Student: What surface does the binder cover on this pyridoxamine 5'-phosphate oxidase family protein from a Chloroflexota bacterium?

Target: MTSPRAGRPHMPGYGIATGQEGILPWEWAQKRLENTRNYFVVSSRPDGRPHVMPVWALWLDGLLWFSTARTSTKARNLLANPQISVAVEHGDEAVILEGTAIVEEDHDVLEPVWAAYKAKYEWDVTGESMFFVTPRLVFAFIESSEQFAATATRWRFL

Starting minibinder: MSIKEYFSKKDELMEIARNVDKASKEEKEQGLKLYEELASDPDLDNNEVEAKQAAEKLIEKLKQ

In silico complex, binder last:
Amino acid sequence: MTSPRAGRPHMPGYGIATGQEGILPWEWAQKRLENTRNYFVVSSRPDGRPHVMPVWALWLDGLLWFSTARTSTKARNLLANPQISVAVEHGDEAVILEGTAIVEEDHDVLEPVWAAYKAKYEWDVTGESMFFVTPRLVFAFIESSEQFAATATRWRFL
Amino acid sequence: MSIKEYFSKKDELMEIARNVDKASKEEKEQGLKLYEELASDPDLDNNEVEAKQAAEKLIEKLKQ
């Protein structure tokens, strides 16, 4: 897993800084992706209307893992169109991930994921398939008059 | 239901199920009522694996 390339979001009119000074380190976003309890996942219905629902999820080895039944609206949406956006539940230190969600069914791959999920939520989902989200873009914003424009950051994955 | 109600009800269900061996019959029945409310709400995408597992565990223990 290579580190993503840091830069600035495109937000004309907001006074976003143009240089590298103040760019948040990737570890800042990773800590929030790791430590958040509830995440909002956004998927697209067949007609294009967005669907947003909270999930429990696990940030592990550069991927975001979550479990949901294959019959859920979010699962059916993602099986048809894997494009996903995920926001951590906190708006004052926002982390927003865009990427693709794929189902993992290989139990050997899932074994460490199930163990870490159990450690995080004190609930055992061993045996369940899980979606993993591969990030393409991550955005971070700090809601503060002193920090917003200086620290707004975008990370790009290849 | 509201997102706050969803979080509260899910957390309560999961806590009862985590402690199922210490839960009274009334607490287990409350957990199943919470699951029914979560599962029957047409506005929720309610097929969460953990909540279903919790309900199944409560049903199993109520048979004993």
């Amino acid at each position: 897993m290579t580190s993503p390339r840091a830069g600035r979001p495109h937000m004309p009119g907001y006074g976003i800084a143009t240089g590298q000074e103040g760019i948040l380190p990737w570890e800042w976003a990773q800590k929030r992706l790791e430590n958040t309890r509830n995440y909002f996942v956004v998927s697209s219905r067949p007609d294009g209307r967005p669907h947003v629902m909270p999930v429990w999820a696990l940030w592990l080895d550069g991927l975001l893992w979550f479990s949901t039944a294959r019959t859920s609206t979010k699962a059916r949406n993602l099986l048809a169109n894997p494009q996903i956006s995920v926001a951590v539940e906190h708006g004052d230190e926002a982390v927003i991930l865009e990427g693709t969600a794929i189902v993992e069914e290989d139990h050997d791959v899932l074994e460490p994921v199930w163990a870490a999920y159990k450690a995080k939520y004190e609930w055992d989902v061993t045996g369940e398939s899980m979606f993993f989200v591969t990030p393409r873009l991550v955005f971070a914003f700090i809601e503060s008059s002193e920090q917003f424009a200086a620290t707004a950051t975008r990370w790009r994955f290849l | 239901m509201s997102i706050k109600e969803y979080f509260s009800k899910k957390d309560e269900l999961m806590e009862i199920a985590r402690n199922v061996d210490k839960a009274s019959k009334e607490e287990k029945e409350q957990g199943l009522k919470l699951y029914e409310e979560l599962a029957s709400d047409p506005d929720l995408d309610n097929n969460e694996v953990e909540a279903k597992q919790a309900a199944e565990k409560l049903i199993e223990k109520l048979k004993q």

Tutor: It covers a patch of strands, loops and helices, including the target's aromatic F40, W56 and W123 and charged R37, K74 and E122. Every structure and binding outcome here is computed, and none is measured.

Student: Should A51L be considered a predicted gain-of-binding variant?

Tutor: Yes, it is predicted to gain binding, and it becomes the parent sequence. Neither side chain at this third-helix position touches the target steadily, and the binder's E50 loses contact with target Y117 and W123, so the contacts don't explain the gain.

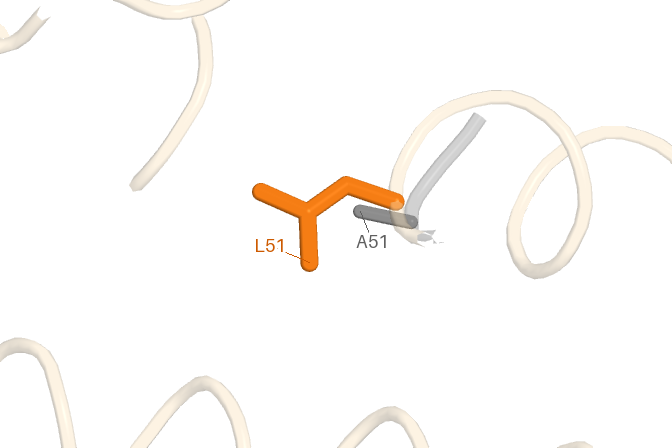
A51L, with no target residue near enough to draw; close-ups show old side chains in gray, new ones in orange and target residues in blue. The close-ups each come from a single predicted structure, whose polar contacts are dashed; the text follows the consensus of the predictions, so the two can differ.

Student: What does Q53G do to the modelled strength of the complex?

Tutor: It weakens it in the prediction. The glutamine, also in the third helix, hydrogen-bonds to target W123 and lies against it. Glycine hardly reaches that residue, and may also destabilize the helix.

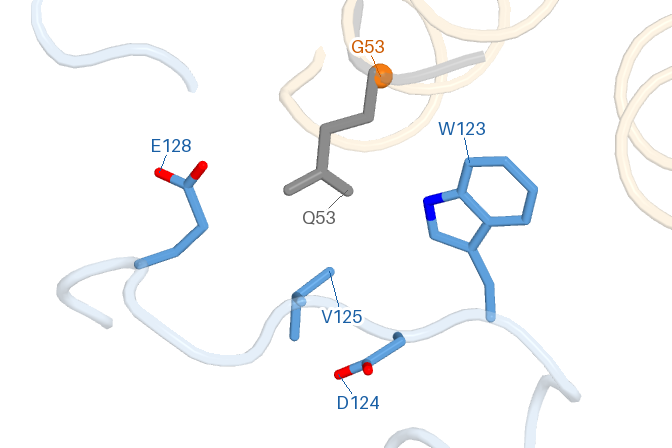
Q53G beside target W123, D124, V125 and E128.

Student: Is N47G expected to bind more strongly than the parent sequence?

Tutor: Yes, it is predicted to be stronger, and we keep it. This loop position gives up contact with target S72, retains its backbone hydrogen bond with A69 and adds one to T68. Glycine's flexibility probably lets the loop fit better.

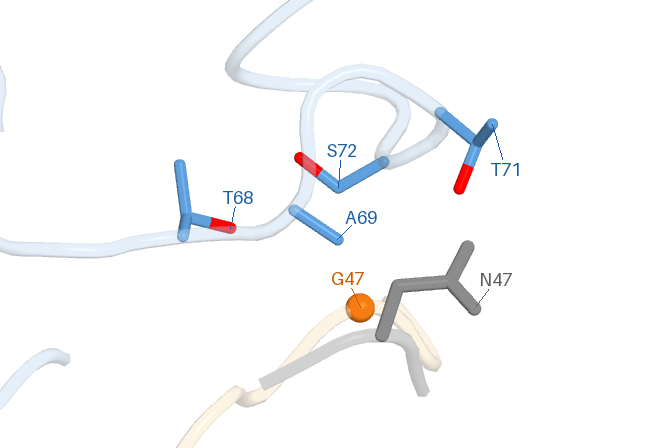
N47G beside target T68, A69, T71 and S72.

Student: Does D11E count as a predicted gain of binding?

Tutor: Yes, it gains predicted binding and joins the parent sequence. Both acids form a salt bridge from the first helix to target R37, and the binder's R18 now also rests against target E122. The longer glutamate may reach its partner more comfortably.

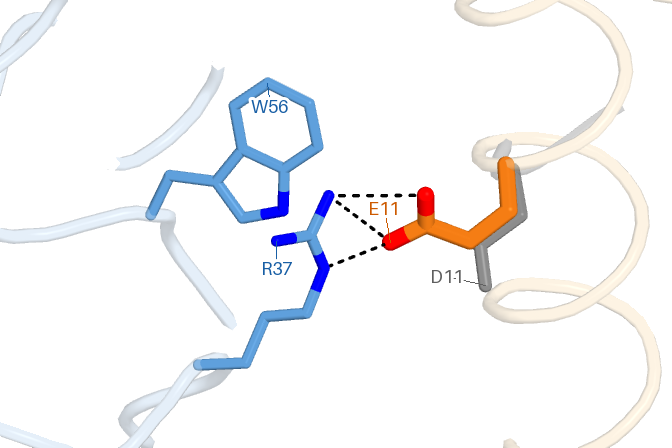
D11E beside target R37 and W56.

Student: How does L44F affect the complex's computed strength?

Tutor: Nothing notable is predicted, so leucine stays. Phenylalanine in this loop settles against target M53, which leucine only grazes, but that apparently adds little.

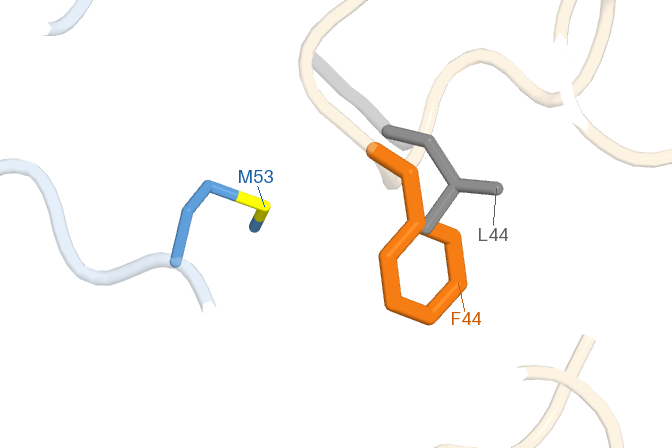
L44F beside target M53.

Student: Is A17I+G47S+Q53I a stronger predicted binder than the parent sequence?

Tutor: No, it is predicted to be far weaker. In the parent sequence, A17 and Q53 flank target W123, Q53 hydrogen-bonds to it and to E128, and G47 bonds to target T68 and A69. The variant has no reliably modelled placement, so neither new contacts nor a single culprit can be identified.

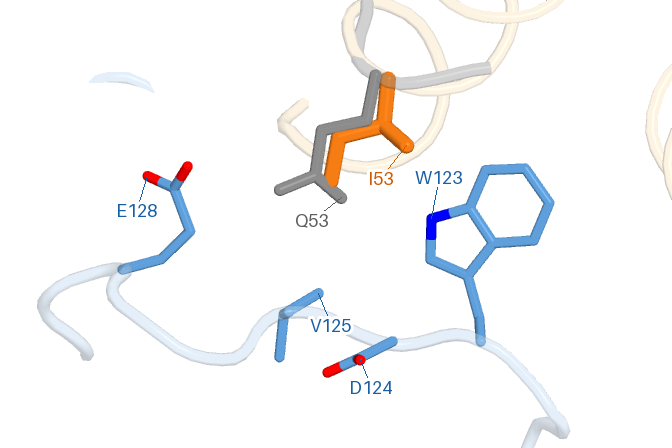
Q53I, one of the combined changes, beside target W123, D124, V125 and E128.

Student: Should R18K be considered a gain-of-binding variant in the model?

Tutor: No, it loses predicted binding. From the first helix, arginine hydrogen-bonds to the backbone of target Y121 and E122 and leans on E122 and W123, despite the like charge of target R37 nearby. Lysine retains only E122, with a salt bridge. Arginine's broad, hydrogen-bonding tip seems to matter more than charge alone.

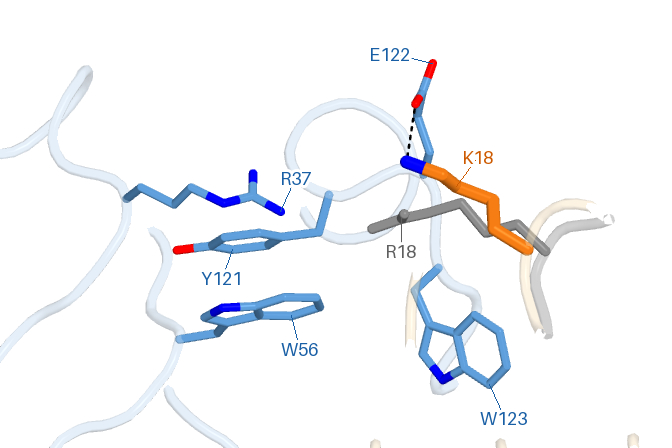
R18K beside target R37, W56, Y121, E122 and W123.

Student: What does M14W do to the predicted strength of the complex?

Tutor: It weakens it greatly in the model. Like methionine, this first-helix tryptophan contacts target W56 and W123, and it adds a hydrogen bond to the Y121 backbone. However, binder R18 loses its own bond there while gaining a salt bridge to target E122, and binder I3 leaves target F40. The bulky ring may displace the helix.

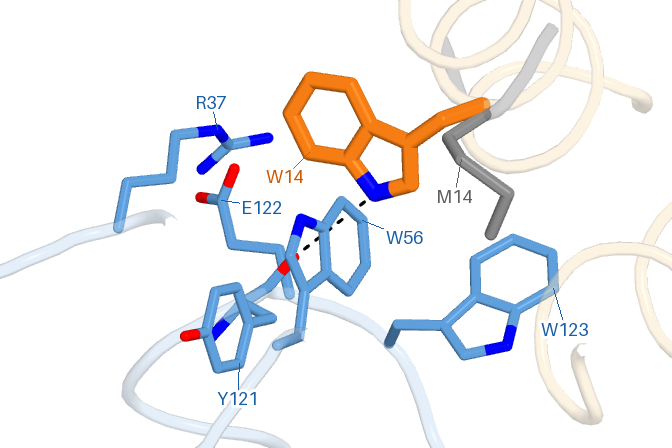
M14W beside target R37, W56, Y121, E122 and W123.

Student: Is F7Q+E48M+Q53N expected to bind better than the parent sequence?

Tutor: No, its predicted binding is far weaker. F7, in the first helix, nestles against target N38, F40 and P54, whereas glutamine only brushes the surface. Loop position 48 trades a salt bridge with target K74 for contact with M53. Asparagine still touches target W123 but lacks Q53's hydrogen bonds. Any of these losses could contribute.

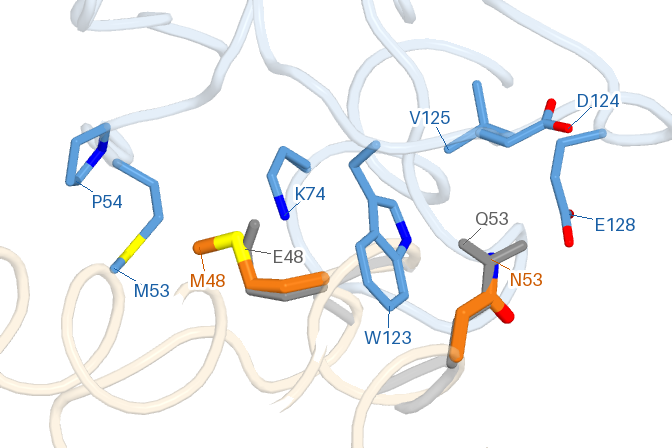
Q53N and E48M with target M53, P54, K74, W123, D124, V125 and E128.

Student: Would N46D count as a predicted gain of binding?

Tutor: No, predicted binding is neutral, and we leave it out. This loop asparagine has no lasting target contact, and aspartate merely skims target S72 and T73.

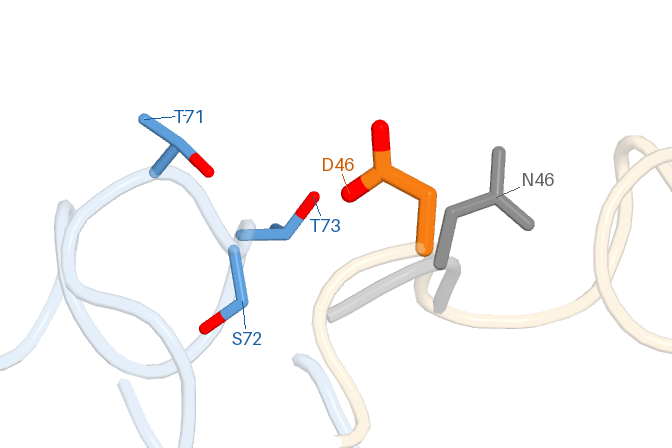
N46D beside target T71, S72 and T73.

Student: How does A39T+L44F+E48S affect the modelled strength of the complex?

Tutor: It is predicted to strengthen it, and all three changes enter the parent sequence. Position 39, in the second helix, stays off the target. F44 lies against target M53 and P54, while S48 gives up the K74 salt bridge. The binder's N46 backbone now bonds to K74, and its D45 loses contacts with target H51, M53 and the K74 backbone. The loop seems to resettle, but no single change earns the credit, and L44F alone is neutral.

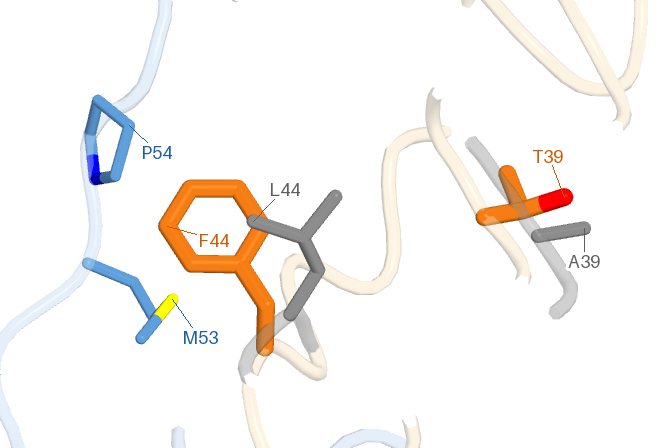
L44F and A39T, with target M53 and P54.

Student: Is E11R+Y35F+E37L a stronger predicted binder than the parent sequence?

Tutor: No, it is predicted to be weaker. Binder positions 35 and 37, in the second helix, have no steady target contact before or after. Arginine at 11 loses the packing and salt bridge with target R37, a plausible cause that this design doesn't isolate.

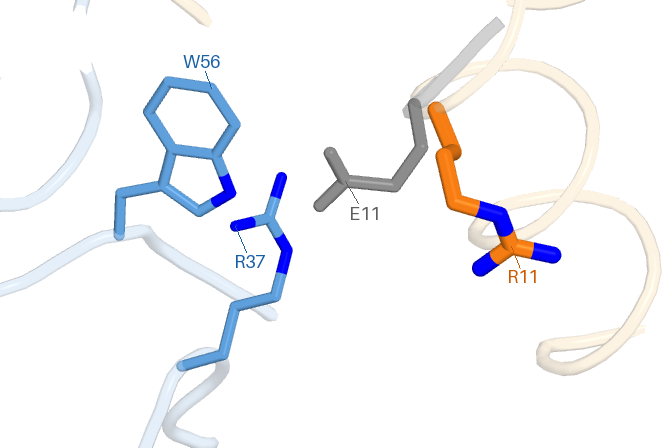
E11R, one of the combined changes, beside target R37 and W56.

Student: Should R18L be considered a predicted gain-of-binding variant?

Tutor: No, it loses predicted binding. Leucine still touches target E122, but misses W123 and cannot make arginine's hydrogen bonds to the target backbone. As with lysine, easing the repulsion from target R37 apparently doesn't compensate.

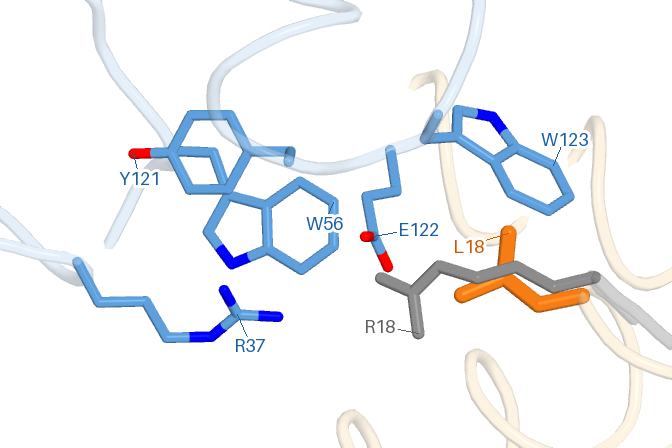
R18L beside target R37, W56, Y121, E122 and W123.

Student: What does E11K do to the complex's computed strength?

Tutor: It weakens it in the prediction. The salt bridge to target R37 disappears, and lysine finds no steady partner. Binder R18 and F44 also lose their packing on target E122 and P54, respectively. This single change supports the idea that R37 favors an acid opposite it.

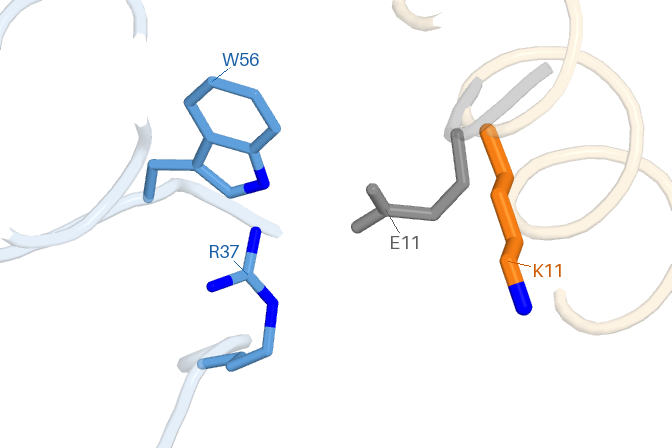
E11K beside target R37 and W56.

Student: Is Q53E expected to bind more strongly than the parent sequence?

Tutor: No, it is predicted to be equivalent, so glutamine stays. Glutamate preserves the packing and hydrogen bond with target W123, but faces E128 with a like charge instead of bonding to it. Binder N46 gains contacts with target M53, T68 and K74, perhaps offsetting that.

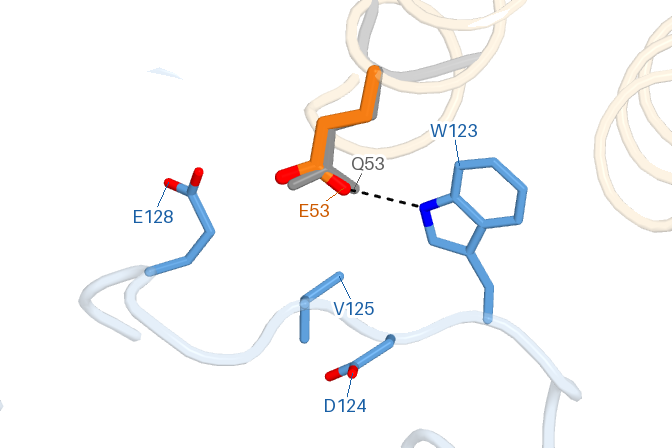
Q53E beside target W123, D124, V125 and E128.

Student: Does K57W count as a predicted gain of binding?

Tutor: No, predicted binding is neutral, and lysine stays. The lysine, in the third helix, rests on target W123, while the larger tryptophan scarcely touches it. That contact may contribute little.

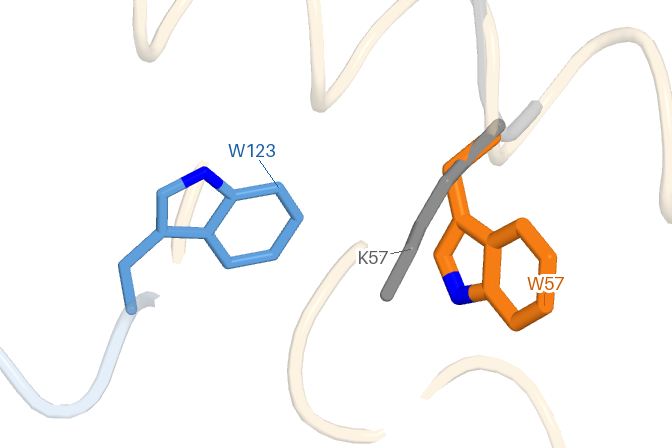
K57W beside target W123.

Student: Which design comes out best overall?

Tutor: The one carrying D11E+A39T+L44F+N47G+E48S+A51L. It is predicted to bind far better than the start, with a confidently modelled interface.

Its sequence is: MSIKEYFSKKEELMEIARNVDKASKEEKEQGLKLYEELTSDPDFDNGSVELKQAAEKLIEKLKQ

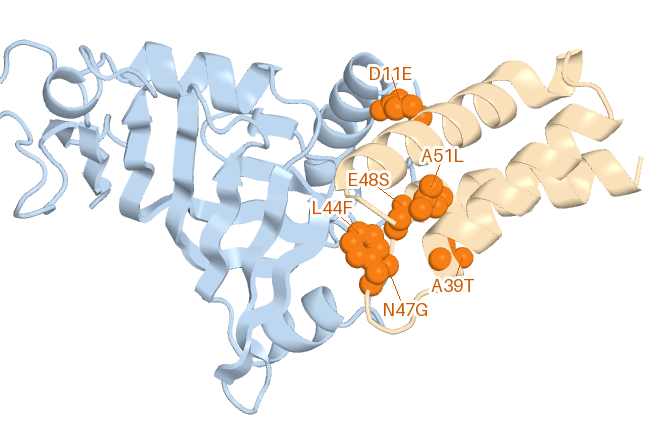
The final complex, with the target in pale blue, the binder in pale orange and side chains that differ from the start as orange spheres.

Student: So what does this target want from a binder?

Tutor: The predictions favor surrounding target W56 and W123. Binder K10, M14 and E50 cover W56, while M14, A17, R18, E50, Q53, A54 and K57 gather around W123. Flexible methionine suits position 14, arginine at 18 reaches the target backbone, and glutamine or glutamate at 53 hydrogen-bonds to W123.

They also favor glutamate at 11, opposite target R37, and glycine at 47, whose backbone meets target T68 and A69. Binder I3, Y6, F7 and F44 cover the greasy patch of target F40, M53 and P54, though their individual worth is less certain.

The predictions argue against a positive charge at 11, tryptophan at 14, lysine or leucine at 18, and glycine at 53.